# A minibinder against D,D-heptose 1,7-bisphosphate phosphatase

The target was D,D-heptose 1,7-bisphosphate phosphatase from Boudabousia.

Target sequence: MTTSEPAQGAKPILFVDRDGTLITEPADYVVDSFEKLHFLPHVITSLWQLQNAGWELIIVTNQDGLGDRYSWENFNGPHELMLDIFASQGVTFREVLIDTTYAREGKATRKPGTALVDHLRRDPNIDWNRSAMVGDRMSDAEFGHNLGIGAFVLSSPDPQLNCGTWTWPAITQHLLAGNPIPQQ

Starting minibinder sequence: MSLVERLRSFLEDGKMSEKEAEYFISNFREAVGDDDDDGERAEIFRALRFLLAIFRRRRRRRR

Backbone model:
Amino acid sequence: MTTSEPAQGAKPILFVDRDGTLITEPADYVVDSFEKLHFLPHVITSLWQLQNAGWELIIVTNQDGLGDRYSWENFNGPHELMLDIFASQGVTFREVLIDTTYAREGKATRKPGTALVDHLRRDPNIDWNRSAMVGDRMSDAEFGHNLGIGAFVLSSPDPQLNCGTWTWPAITQHLLAGNPIPQQ
Amino acid sequence: MSLVERLRSFLEDGKMSEKEAEYFISNFREAVGDDDDDGERAEIFRALRFLLAIFRRRRRRRR
Repeated sequence: MTTSEPAQGAKPILFVDRDGTLITEPADYVVDSFEKLHFLPHVITSLWQLQNAGWELIIVTNQDGLGDRYSWENFNGPHELMLDIFASQGVTFREVLIDTTYAREGKATRKPGTALVDHLRRDPNIDWNRSAMVGDRMSDAEFGHNLGIGAFVLSSPDPQLNCGTWTWPAITQHLLAGNPIPQQ
Repeated sequence: MSLVERLRSFLEDGKMSEKEAEYFISNFREAVGDDDDDGERAEIFRALRFLLAIFRRRRRRRR
């Protein structure tokens, strides 16, 4: 048995990456200034539609070396502005989960590890069967697999990172139609 | 804090340039898409552009 019955009225969660998923990922991989803050096309309207259809939204992001390689002050400005923009459009995130460790540290809190969401695993109010991960890297798809949910991998304009084919409007249409979530 | 108040703070503190703010407003519109045209969203865009216009006038006069 790989699934459990959710409680009546349970809601699916859409787990989303941040860099390359909600906002573009800059060449140096850190959004630590406002000139680097750029939303993906249609992402705001897509999340609004999904939230209105009953999805709860959780950000899960790997921020390698935050607090060491780049400061919380420089991260928080653009990050808080991003959240305020979503909120101004009626899109709120239930949780924002940030891993700050470097990949070489091997921490279970860094995607594709799932430890950041351990507090959710036995929550009867979550409909895991309809929950999904959206990201732009294979580690996001692997995060979904490790959590027992499907995943969508977005296309990326960076040919070195481009490993998916989805767009925000396509993901939204797919989910709203009740279609099966891609498995990794 | 409202989005307008936050943008005002960033401009006043020098954390965001006028050019960055203009680019941000344009990108924000693209992120919303074509079907946003009335009510609360339209008012937010007008407030953001008005704020930026006022800030540009102060900066030119004080340079």

All structures and outcomes described here were predicted by computation, and none was measured in an experiment.

## The acidic loop and the helical framework

The first candidate carried D34T, in the binder's acidic loop. The contacts of D34 were unknown, since the starting design could not be placed reliably on the target. In the D34T variant, the predicted interaction was weakened. Its placement was also uncertain, leaving the loss unexplained, and the starting design remained the baseline.

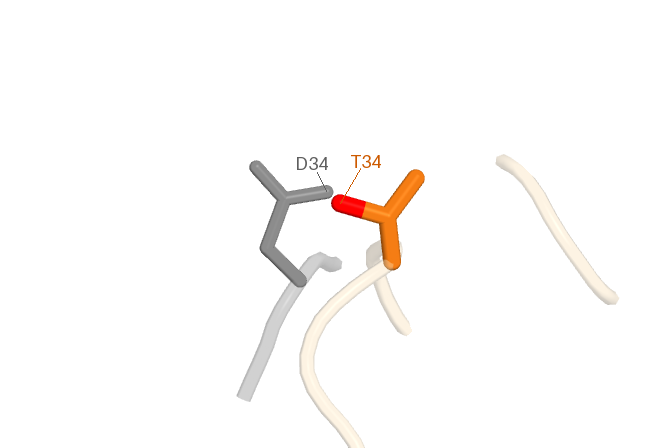
D34T, with the old side chain in gray and the new in orange; target residues, otherwise blue, are too distant to appear. In every panel, a dashed line is a polar contact in that particular model; the discussion ignores those that don't recur across predictions.

The second candidate combined F10D in the binder's first helix with R41Y in its third, neither original residue having assignable partners. In terms of predicted binding, the pair was a step backward from the baseline. No dependable binding mode emerged, and the cost could not be attributed to either mutation alone.

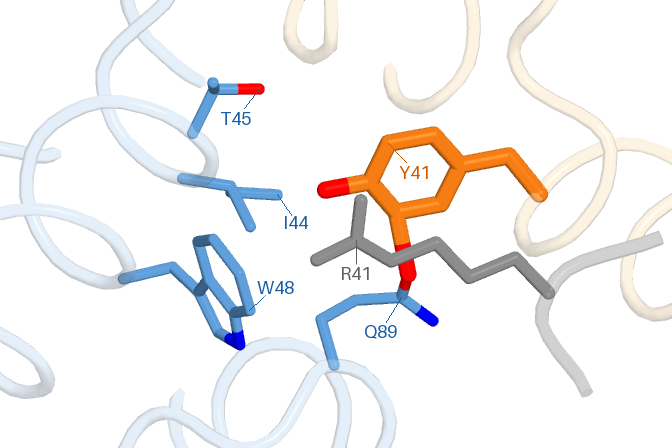
R41Y, with target I44, T45, W48 and Q89.

D37L replaced another loop aspartate, again of unknown contacts, with a hydrophobic residue. Of the baseline and this variant, neither was predicted to be the better binder. The complex remained ill defined, and the mutation was not retained.

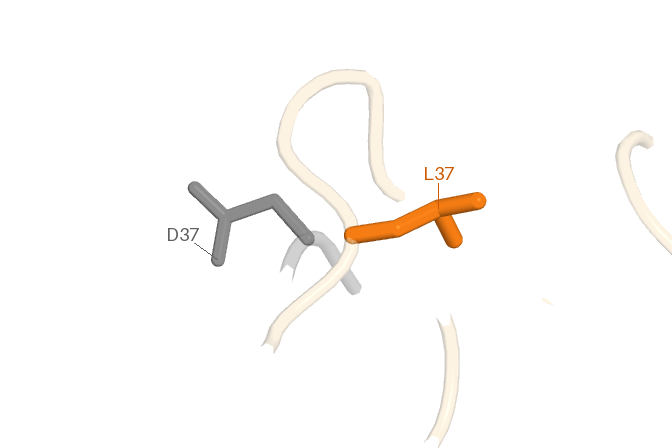
D37L, with no target residue near enough to be drawn.

The next candidate removed charges from the second and third helices through E30Q and R41L, at positions whose partners were likewise unresolved. It was predicted to bind about as strongly as the baseline. With no reliable placement, two neutral mutations could not be distinguished from two that cancelled, and both were set aside.

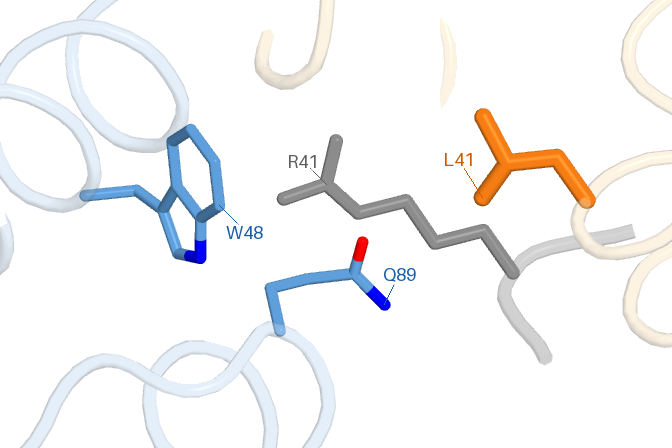
R41L, with target W48 and Q89.

L3A shortened a leucine at the start of the first helix, for which no contacts could be established. The computed affinity came out about even with the baseline. This variant also lacked a settled position on the target, so it revealed little about the role of L3 in a formed interface. Leucine was kept.

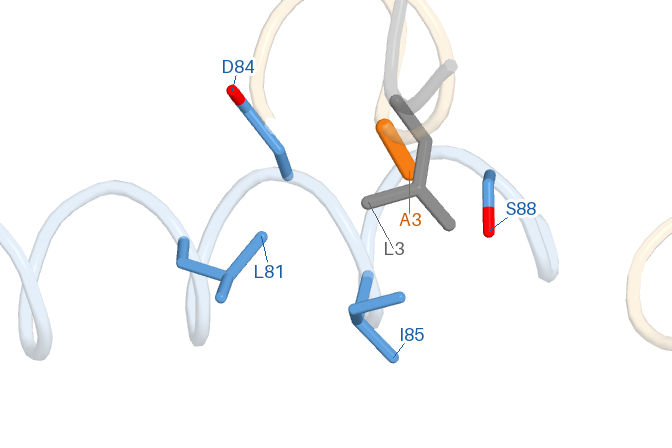
L3A, with target L81, D84, I85 and S88.

## The second helix

E20V and Y23S together altered residues about a turn apart on the binder's second helix, both without defined contacts. In this variant, the predicted interaction with the target was greatly strengthened. The binder now took up a well-defined position, with V20 resting against target F34 and E35, while S23 made no persistent contact. Valine plausibly offered a nonpolar surface to F34 and removed a charge that E35 would repel. Loss of the bulky tyrosine may also have helped, however, as the mutations were not examined separately. Both entered the new baseline.

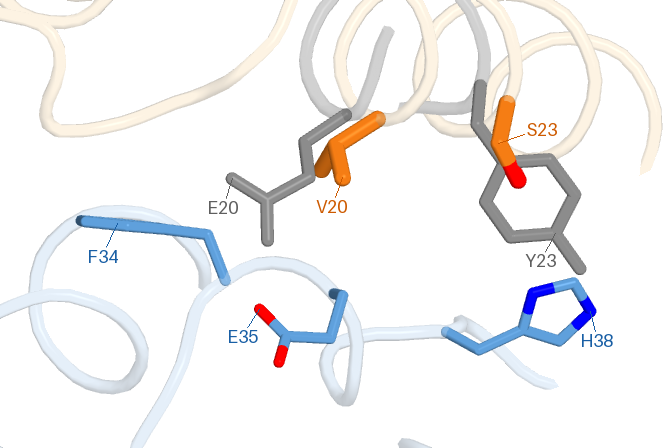
E20V and Y23S, with target F34, E35 and H38.

F24D put a carboxylate in place of a binder ring that lay against target I85. For predicted binding, it was a large step backward from the baseline. The binder could no longer be placed with confidence, probably because burying a charge against a hydrophobic surface is costly. F24 was retained.

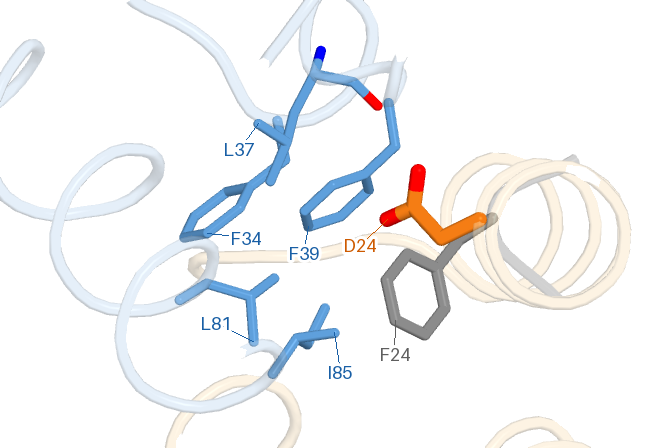
F24D, with target F34, L37, F39, L81 and I85.

V20P replaced the valine that touched target F34 and E35. Of the two designs, the baseline was by far the better predicted binder, and it was kept. The variant lost its defined binding mode. Proline lacks the amide hydrogen needed for helical hydrogen bonding and may have distorted this part of the helix.

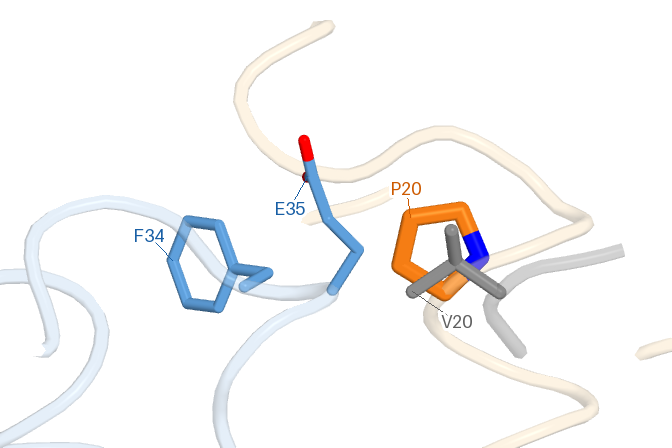
V20P, with target F34 and E35.

## The third helix and target Q89

R41G and I44V were introduced together in the binder's third helix. R41 had hydrogen-bonded to target T45 and Q89 and leaned against the latter, whereas binder I44 only grazed target S88 and Q89. The variant was predicted to bind less strongly than the baseline and was discarded. G41 and V44 each made only marginal contact with Q89. Binder F24 gained contact with target L81, but hydrogen bonds were lost from binder N27 to target H38 and from the binder's V32 backbone to target T45. Removal of the arginine's polar contacts, together with glycine's poor helix propensity, was a likely cause, although a contribution from I44V could not be excluded.

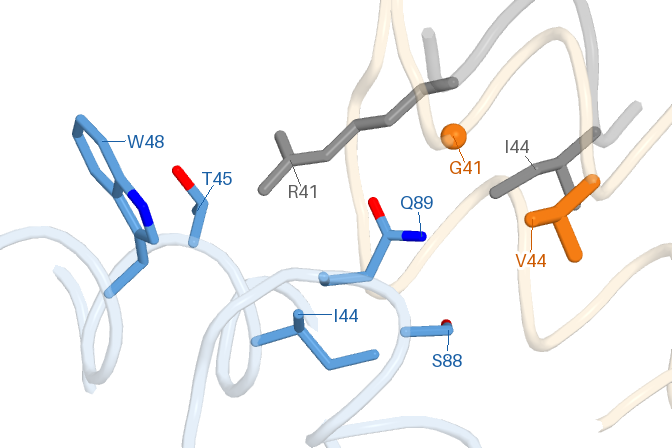
R41G and I44V in the binder, with target I44, T45, W48, S88 and Q89.

## The surroundings of target F34

F10L exchanged a first-helix phenylalanine, which lay against target F34, for an aliphatic residue. Set against the baseline, the variant's predicted affinity came out ahead. L10 touched the same partner, so the contacts did not explain the gain; leucine may simply have fitted the target ring more comfortably. F10L joined E20V and Y23S in the baseline.

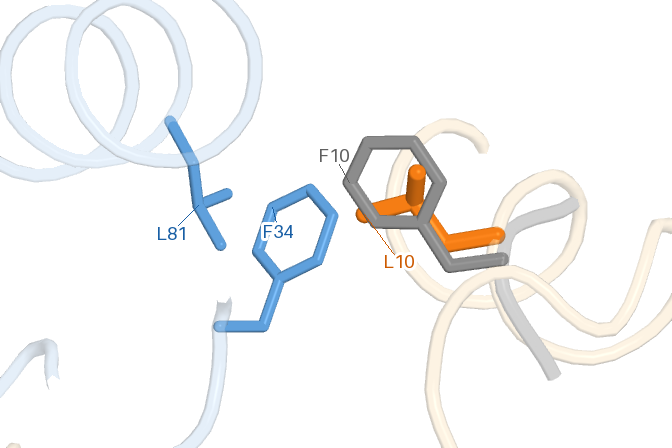
F10L, with target F34 and L81.

K15E reversed the charge of a binder loop residue that only brushed target F34. In this variant, the modelled interaction was preserved. Glutamate made equally slight contact, suggesting that charge mattered little at this peripheral position. The baseline kept its lysine.

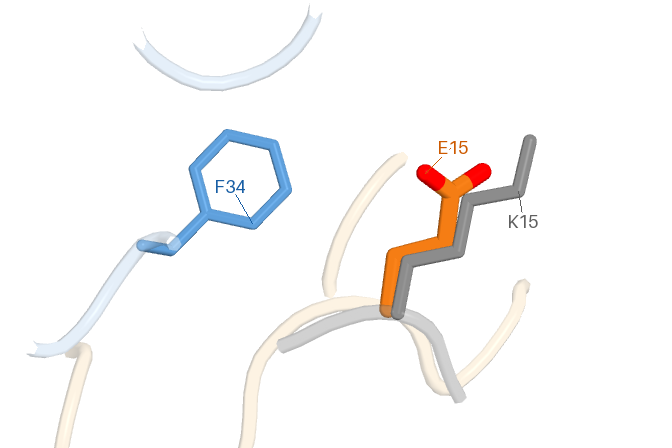
K15E, with target F34.

L10V shortened the binder leucine adjoining target F34. In terms of expected binding, it was a major step backward from the baseline. V10 still met F34, and binder K15 now settled against that ring, but binder V20 lost contact with it and the V32 backbone lost its hydrogen bond to target T45. Valine is β-branched, has less reach and favors helices less than leucine, so it may have shifted the seating of the whole binder. L10 was retained.

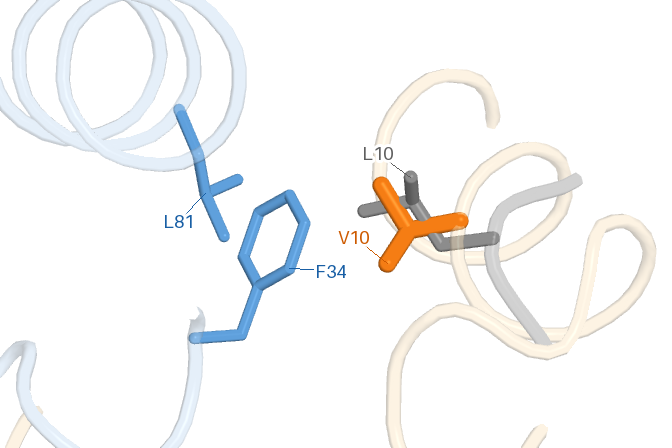
L10V, with target F34 and L81.

V20H introduced a larger, more polar side chain where binder V20 contacted target F34 and E35. Between baseline and variant, the better predicted binder was the baseline. H20 kept the contact with E35 but not with F34, against which binder K15 now lay, and the hydrogen bond from the V32 backbone to target T45 again disappeared. Histidine appeared less suited to the aromatic surface than the compact, nonpolar valine, which stayed.

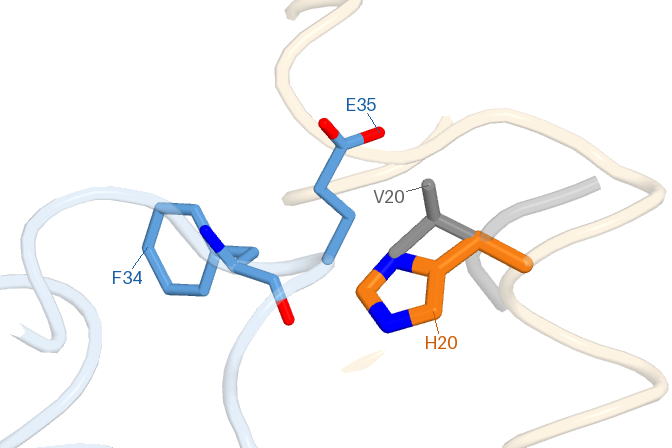
V20H, with target F34 and E35.

## The middle and end of the second helix

E30Q neutralized a binder residue whose backbone hydrogen-bonded to that of target H42. The variant was computed to bind about as strongly as the baseline. Q30 formed the same bond, as might be expected of an interaction that did not involve the side chain. The mutation was not carried forward.

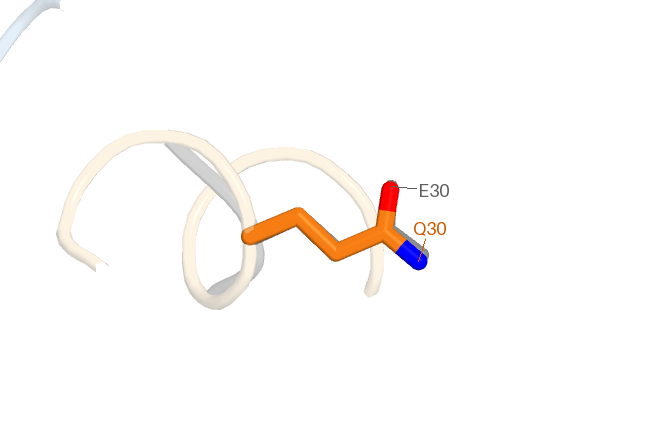
E30Q, with no target residue close enough to be shown.

F24L substituted leucine for the binder phenylalanine resting on target I85. The predicted affinity of this variant came out far ahead of the baseline. L24 nestled against target L37, L81 and I85, and binder V32 gained contact with target Q89. Leucine probably conformed to this aliphatic patch better than a flat, rigid ring, while preserving the hydrophobicity that aspartate had removed. The mutation was adopted.

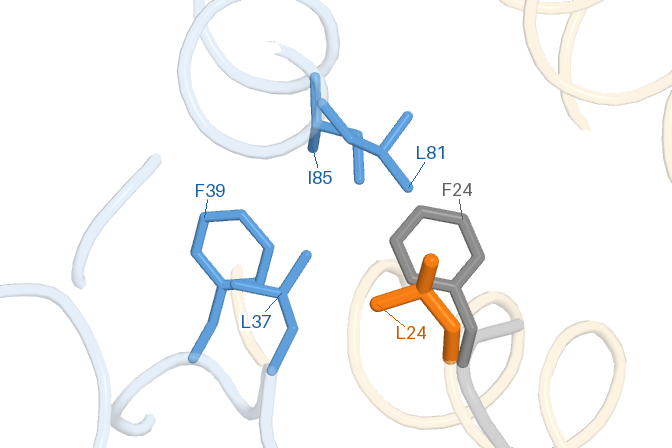
F24L, with target L37, F39, L81 and I85.

## The interface as a whole

The best design carried F10L, E20V, Y23S and F24L. It had a confidently modelled interface and was predicted to bind far better than the starting design.

Final sequence: MSLVERLRSLLEDGKMSEKVAESLISNFREAVGDDDDDGERAEIFRALRFLLAIFRRRRRRRR

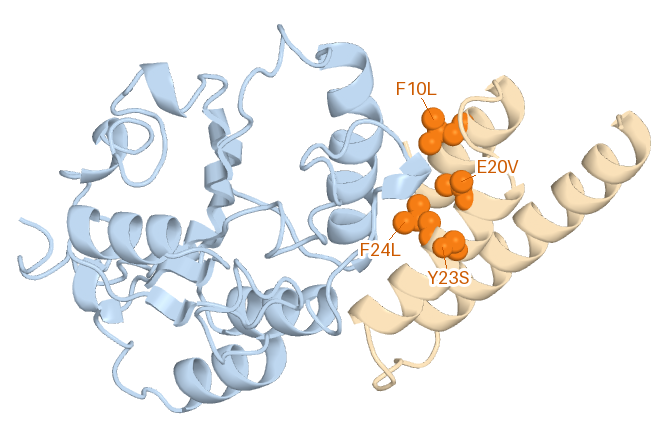
The final complex, with the target in pale blue, the binder in pale orange and side chains that differ from the start as orange spheres.

The predictions favored a binder that covered two hydrophobic areas of the target with moderately sized aliphatic side chains. Target F34 was met by binder L10, M16 and V20, with leucine preferred to phenylalanine and especially valine at position 10, and valine to histidine or proline at position 20. The patch formed by target L37, L81 and I85 was best served by leucine at position 24. Binder L3, L7, F28 and V32 extended the packing across target L81, I85, S88, Q89 and I44, although no alternatives to them were examined in a defined complex.

Polar contacts completed the modelled interface. Binder R6 formed salt bridges with target E80 and D84, N27 hydrogen-bonded to target H38 and the F39 backbone, and R41 hydrogen-bonded to target Q89, suggesting a need for positive charge at position 6 and hydrogen-bonding side chains at 27 and 41. The backbone of binder E30 and A31 paired with that of target H42 to I44, with A31 also tucked against target F39 and I44. Changes of charge were tolerated at binder positions 15 and 30. The predictions disfavored an acidic residue at 24, proline or a bulky polar residue at 20, a short β-branched residue at 10, and the joint truncation of binder R41 and I44.